A minibinder against an RES domain-containing protein

The target is an RES domain-containing protein from Enemella evansiae.

Target sequence: MTSKAPAAPPEPLRRSDSDVVAWQQPLVRIFKTSGAHALPWNELRSFGPLSLCRWDPMPEPAREYPQHGVMYAASTLATALAEVGQATRTIDIHTGQPAYLIWQPTRPLRLLDLTGRWLIRHQAATALMHGERATCRAWARAIHGQWPDLDGILTNSTMTNDHAVTLFNPARDSFPARPTRTGRLDLPILTALIDAISTEIGYSVPRVPPI

Starting binder sequence: QKSRFKLVLEALWNLLQQHPEDDINDDDVQKLIQYVKKELKSIGSSKRKEVLKKLIRALEKYIEQQ

A model of the two together, with the target as the first chain:
Amino acid sequence: MTSKAPAAPPEPLRRSDSDVVAWQQPLVRIFKTSGAHALPWNELRSFGPLSLCRWDPMPEPAREYPQHGVMYAASTLATALAEVGQATRTIDIHTGQPAYLIWQPTRPLRLLDLTGRWLIRHQAATALMHGERATCRAWARAIHGQWPDLDGILTNSTMTNDHAVTLFNPARDSFPARPTRTGRLDLPILTALIDAISTEIGYSVPRVPPI
Amino acid sequence: QKSRFKLVLEALWNLLQQHPEDDINDDDVQKLIQYVKKELKSIGSSKRKEVLKKLIRALEKYIEQQ
Repeated sequence: MTSKAPAAPPEPLRRSDSDVVAWQQPLVRIFKTSGAHALPWNELRSFGPLSLCRWDPMPEPAREYPQHGVMYAASTLATALAEVGQATRTIDIHTGQPAYLIWQPTRPLRLLDLTGRWLIRHQAATALMHGERATCRAWARAIHGQWPDLDGILTNSTMTNDHAVTLFNPARDSFPARPTRTGRLDLPILTALIDAISTEIGYSVPRVPPI
Repeated sequence: QKSRFKLVLEALWNLLQQHPEDDINDDDVQKLIQYVKKELKSIGSSKRKEVLKKLIRALEKYIEQQ
């Protein structure tokens, strides 16, 4: 049971002050603007765990857990796009009329840094972040359960290796009244940027003639 | 080490992040167009050139629609 990605974290978990980082840099999400069940842009999802979501902190089985809100965010647009398109390696700019969303937290977020040495000190390695999603969710549950006041975790994207942030419920007071910027992915400027990003990360983008 | 192509992409992304208004300033878009045209001359990849030419057309169209 000394796997670099243990199926269950060793408990109790331990941390030092240097394992928690302050994050106030801009965050990026891709979201669908059409569809029956869109949440407000600043609302964390409380239903879960979802099988495709790597860091959902909810216990099994899937249901509404008001204390276990979660939101996934990226540090760059490229990472946000790579995460939503990873199953097909295709950036779909049509389904659900997707848009990007940028905001800056109104205060420093307290994030457990999984990109540093904390995982190694708990008999794991950064390869955990590339492992099975259910294993990652077991770690998210343990982190959230033991330190319910943390704003979330800092990870690396499995697709770009850029920083990614998973927000937990305490972060819900960190949203500004309005996002810094939002825009549809099918606008010509964004489509051109997405074409360029996809060239860098090896994804495909379906062609959409401008209207 | 960052390529010229990646620096162009970062410049566009930084412009989008630095302008919290609904519209990007026309002068800033014009500066970006000139920067991309300058960098286009030094890009060797035909795929990257096509992507940057598309970016220039999109930026020019953005100004026209203001």

Everything said here about structures and binding comes from computed predictions, not from measurements.

The first mutant of the starting design, which serves as the reference, carries Q17M and K54F. Q17, in the binder's first helix, grazes the target's P26, I102 and T180. K54, in its third helix, forms a salt bridge with the target's D195 but lies near the like-charged R207. Predicted affinity is essentially unchanged, and the reference stays. M17 packs against I102 and F54 against R207. New packing and relief from repulsion may roughly offset the lost salt bridge.

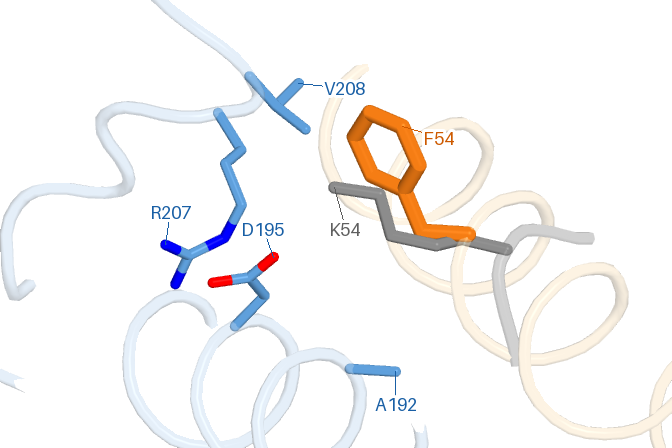
K54F is shown with target residues A192, D195, R207 and V208, with the old side chain gray, the new one orange and the target's residues blue. Only one of the repeated predictions is pictured each time, with dashes for its possible hydrogen bonds; only those that persist from model to model count as bonds in the text.

The next mutant combines W13L, D26P, K47E and R48Y. W13, in the first helix, rests on the target's V28, L77 and I102, while D26, in the second, has no lasting contact. In the third helix, K47 touches the target's T199 and R48 pairs with its E200. The mutant scores far below the reference and is dropped. No reliable bound arrangement emerges. A smaller hydrophobic anchor, a lost salt bridge and a proline in a helix are all plausible causes.

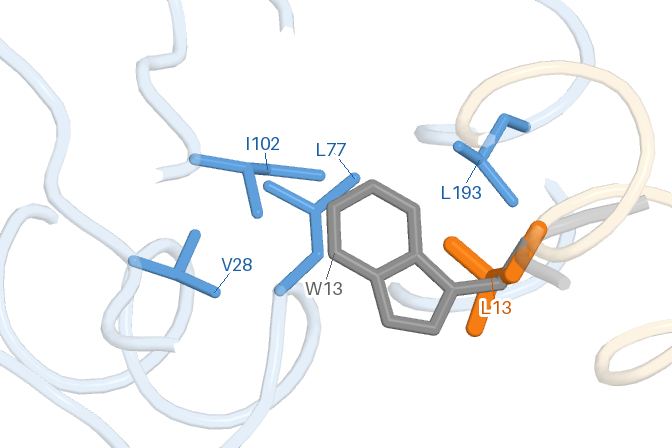
W13L is shown with target residues V28, L77, I102 and L193.

L16V, D22S, R48F and L55F are then tried together. L16, in the first helix, packs on the target's R181 and hydrogen-bonds to it through the backbone, and D22, in the following loop, brushes the same arginine. R48 pairs with the target's E200, and L55, in the third helix, lies on A192. The set is predicted to destabilize the complex and is discarded. The binder's placement becomes uncertain. Phenylalanine cannot replace the charge of R48, and the reshaped hydrophobic side chains may fit poorly, but these effects cannot be separated.

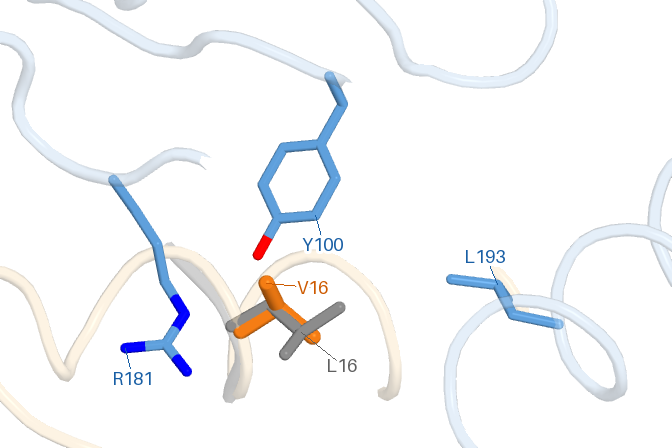
L16V is shown with target residues Y100, R181 and L193.

Another mutant carries L12W, Q17R, D22H and K61V. L12, in the first helix, packs on the target's L193. Q17 and D22 make only their glancing contacts, and K61, in the third helix, makes no steady one. This mutant scores about level with the reference and is not kept. W12 reaches the target's I189 as well as L193, H22 still skims R181, and R17 and V61 have no steady partner. Position 12 apparently has room for a large ring, though the set gains nothing overall.

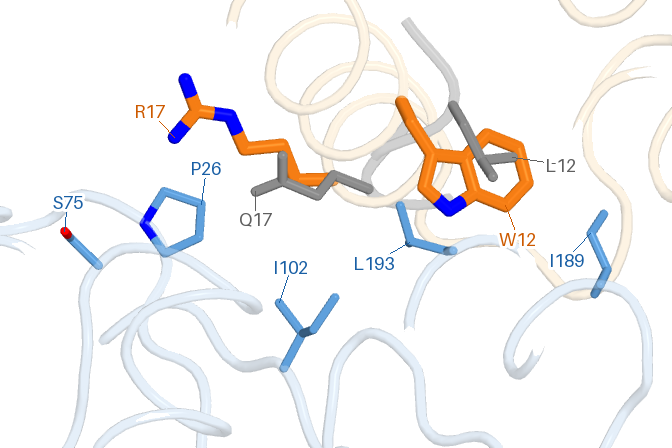
L12W and Q17R are shown with target residues P26, S75, I102, I189 and L193.

Q17N and D22G alter two residues with only light contacts, the first with the target's P26, I102 and T180 and the second with R181. Predicted affinity is higher, and this mutant becomes the reference. N17 hydrogen-bonds to the target's Y100 and packs on R181, while G22 remains barely in touch with R181. The binder's L9 gains contact with L193, and its W13 loses V28 and I102. The shorter amide seems well placed to reach Y100, and glycine may let the loop bend more easily, so either change could be responsible.

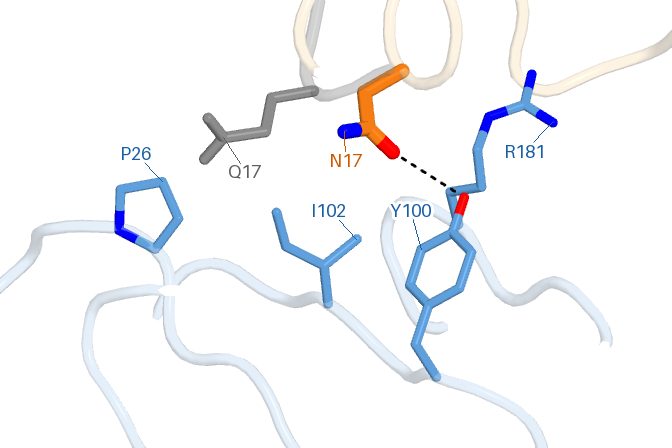
Q17N is shown with target residues P26, Y100, I102 and R181.

N17I is next paired with H19N. N17 holds the hydrogen bond to the target's Y100, and H19, in the loop, makes a backbone hydrogen bond to R181. The pair scores below the reference and is set aside. I17 packs on I102 but has no polar group to offer Y100, while N19 keeps the backbone bond. The binder's W13 also shifts from Y100 to I102, and its L16 leaves I189. Losing the bond to Y100 may contribute, but the change at position 19 could matter as well.

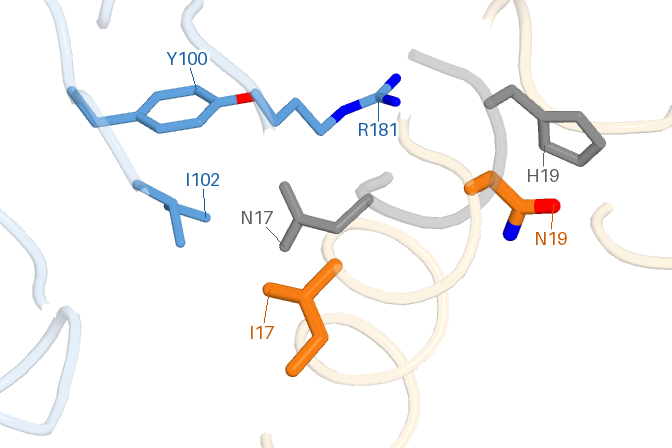
N17I and H19N are shown with target residues Y100, I102 and R181.

H19N is also tested alone, replacing the histidine that has a backbone bond to the target's R181. It is predicted to destabilize the complex and is not adopted. The bond persists, so the contacts do not explain the result. The preceding loss therefore cannot simply be assigned to N17I.

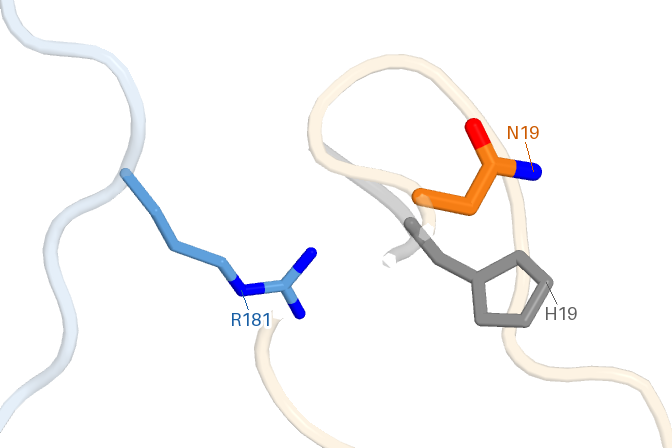
H19N is shown with target residue R181.

F5A and Y62F lie near opposite ends of the binder. F5, in the first helix, covers the target's A196 and E200, and Y62, in the third, leans on I189. Predicted affinity is far lower, and the reference stands. The mutant finds no dependable position on the target. Y62F removes only a hydroxyl whereas F5A removes a whole ring, making F5A the likelier, though unproven, cause.

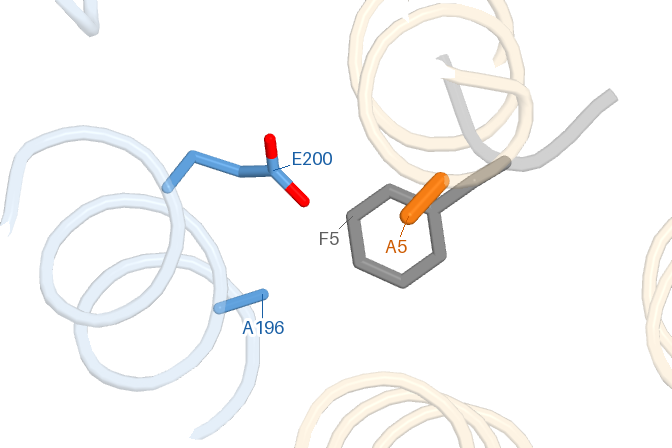
F5A is shown with target residues A196 and E200.

The following mutant carries F5L, K6R, R48N and Y62M. F5 packs on the target's A196 and E200, its neighbor K6 just reaches E200, R48 forms a salt bridge with E200, and Y62 touches I189. The mutant scores below the reference and is rejected. R6 gains a salt bridge with the target's D162, and M62 keeps I189. However, L5 hardly reaches A196 and E200, N48 only brushes T199, and the binder's N17 loses its bond to Y100. These losses probably outweigh the new ion pair.

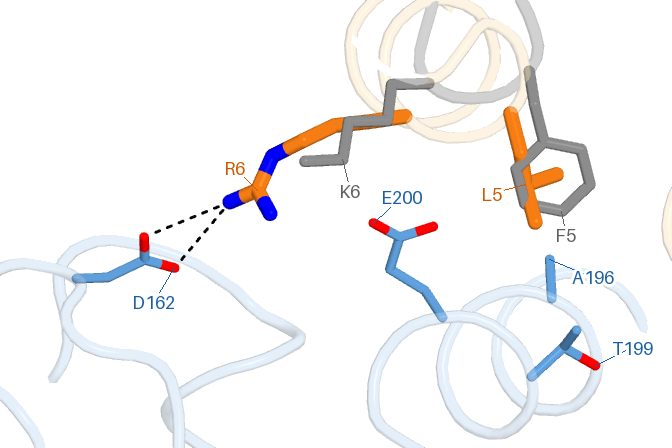
F5L and K6R are shown with target residues D162, A196, T199 and E200.

L9V, L16F, L55V and Y62M all change the binder's hydrophobic face. L9 lies on the target's L193 and A196, L55 on A192 and Y62 on I189, while L16 packs on I189 and L190 and keeps its backbone bond to R181. The combination is predicted to destabilize the complex greatly and is dropped. No trustworthy binding mode is found. The valines may leave gaps, and the phenylalanine may crowd its neighbors.

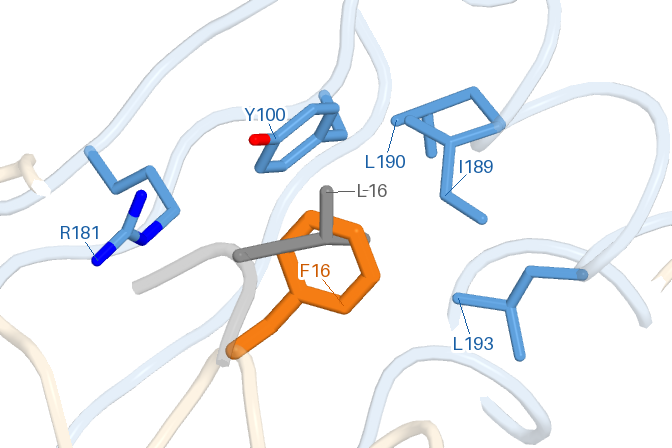
L16F is shown with target residues Y100, R181, I189, L190 and L193.

F5N, L9F, N17Q and P20T come next. F5 and L9 cover the target helix at L193, A196 and E200, N17 bonds to the target's Y100, and P20, in the loop, grazes T180 and R181. Predicted affinity falls far below that of the reference, which is retained. The model cannot place this binder with confidence. A small polar residue at position 5 probably covers the helix poorly, though the other changes may share the blame.

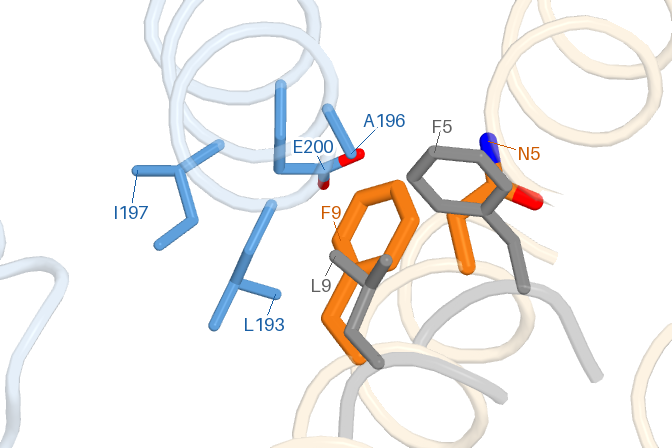
L9F and F5N are shown with target residues L193, A196, I197 and E200.

A further mutant combines K6R, W13F, E39A and L55I. K6 barely reaches the target's E200, W13 packs on L77 and Y100, and L55 lies on A192. E39, in the binder's second helix, has no steady contact. The set is predicted to stabilize the complex and becomes the reference. R6 forms a salt bridge with the target's D162 and packs on E200, and F13 touches V28, L77, Y100 and L193. I55 keeps A192, A39 stays out of contact, and the binder's L9 gains I197. The smaller ring may seat better in this hydrophobic patch, and arginine's reach suits the nearby acids, but no change is tested alone.

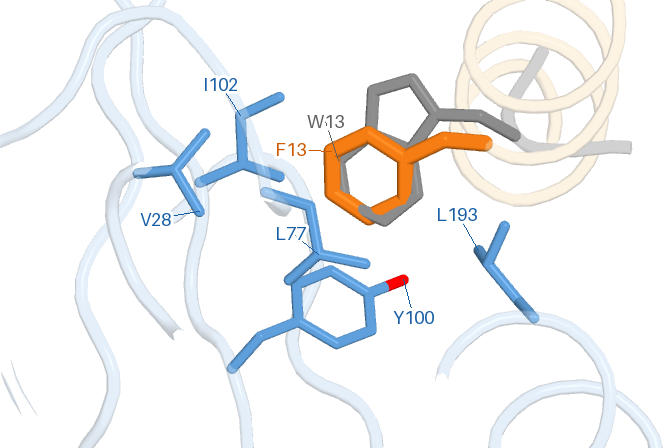
W13F is shown with target residues V28, L77, Y100, I102 and L193.

F5Y adds a single hydroxyl to the ring that packs on the target's A196 and E200. The mutant scores far below the reference and is discarded. Y5 keeps both contacts and even hydrogen-bonds to the backbone of A196, so the contacts alone do not account for the loss. The cost of stripping water from the hydroxyl may exceed what the bond repays.

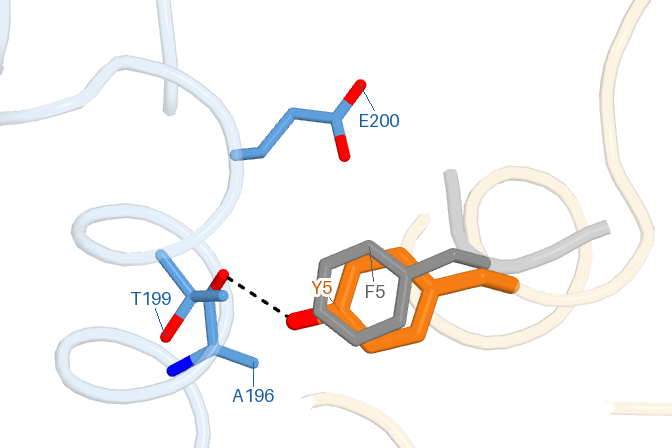
F5Y is shown with target residues A196, T199 and E200.

F5A is then combined with G22F. F5 still covers the target's A196 and E200, and G22 lightly touches R181. Predicted affinity is much lower, and neither change is kept. No convincing complex forms. The result agrees with a need for phenylalanine at position 5, although replacing glycine could also strain the loop.

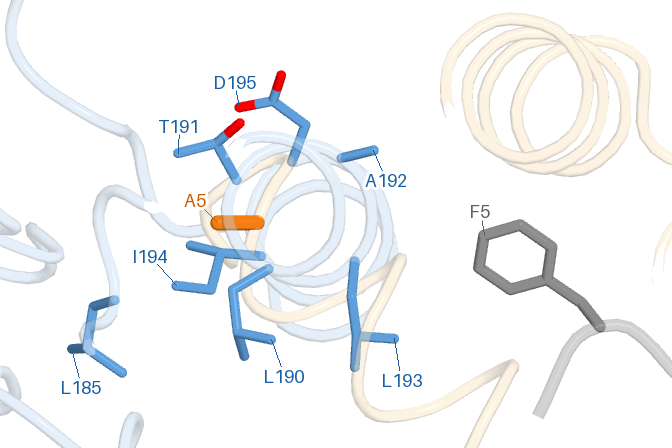
F5A is shown with the variant laid onto the earlier design's pose, beside target residues L185 and L190 through D195.

L12V shortens a side chain that now packs on the target's I189 and L193. It scores above the reference and takes its place. V12 keeps both contacts, and the binder's G22 gains a backbone hydrogen bond to R181. The binder may settle a little differently, but since a mutant with tryptophan here held level, simple crowding is a doubtful explanation.

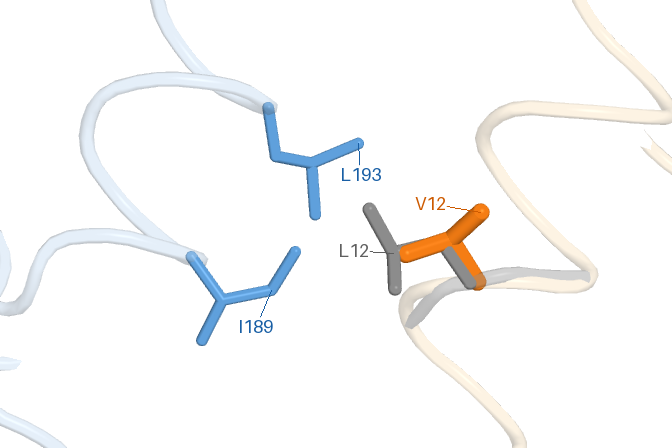
L12V is shown with target residues I189 and L193.

V12L, F13L, P20D and V51A are applied together. V12 touches the target's I189 and L193, F13 spans V28, L77, Y100 and L193, and P20 packs on T180. V51, in the third helix, sits on A196. The changes are predicted to destabilize the complex severely and are not carried forward. L12 and A51 keep their partners, but L13 loses V28 and Y100, D20 loses T180, and the G22 bond to R181 disappears. Undoing L12V probably costs something, and leucine seems to fill the patch at position 13 less well than a ring.

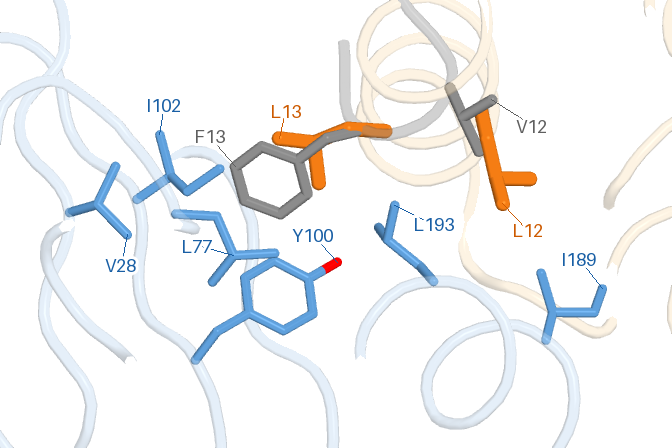
F13L and V12L are shown with target residues V28, L77, Y100, I102, I189 and L193.

The best design is the reference established by L12V. It carries K6R, L12V, W13F, Q17N, D22G, E39A and L55I, and scores far above the starting design, with a confidently predicted interface.

Final binder sequence: QKSRFRLVLEAVFNLLNQHPEGDINDDDVQKLIQYVKKALKSIGSSKRKEVLKKIIRALEKYIEQQ

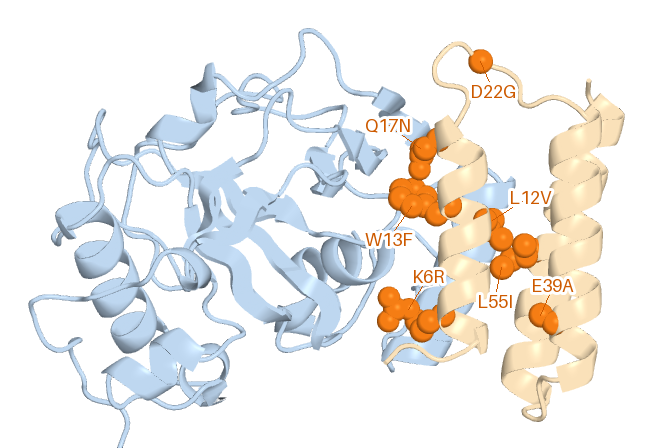
The whole final complex is shown with the target pale blue, the binder pale orange and the side chains that differ from the start as orange spheres.

The predictions favor a binder that covers the target's helical surface at I189, A192, L193, A196 and I197 with aliphatic side chains: binder residues L9, V12, L16, V51, I55 and L59. Two phenylalanines complete this face, F5 on the target's A196 and E200 and F13 against V28, L77, Y100 and L193. Around it, the binder's R6, R48 and K54 pair with the target's D162, E200 and D195, though K54 appears replaceable. The binder's N17 offers a short amide to Y100, and L16, H19 and G22 hold the target's R181 through backbone hydrogen bonds.

The clearest changes to avoid, each tested alone, are tyrosine at binder position 5 and asparagine at 19, and valine is preferred to leucine at 12. Combined changes also argue, less firmly, against smaller residues at 5, leucine at 13, replacing L9 or L16, and removing the charge at 48. On this target, an added hydrogen bond or salt bridge does not by itself ensure higher predicted affinity.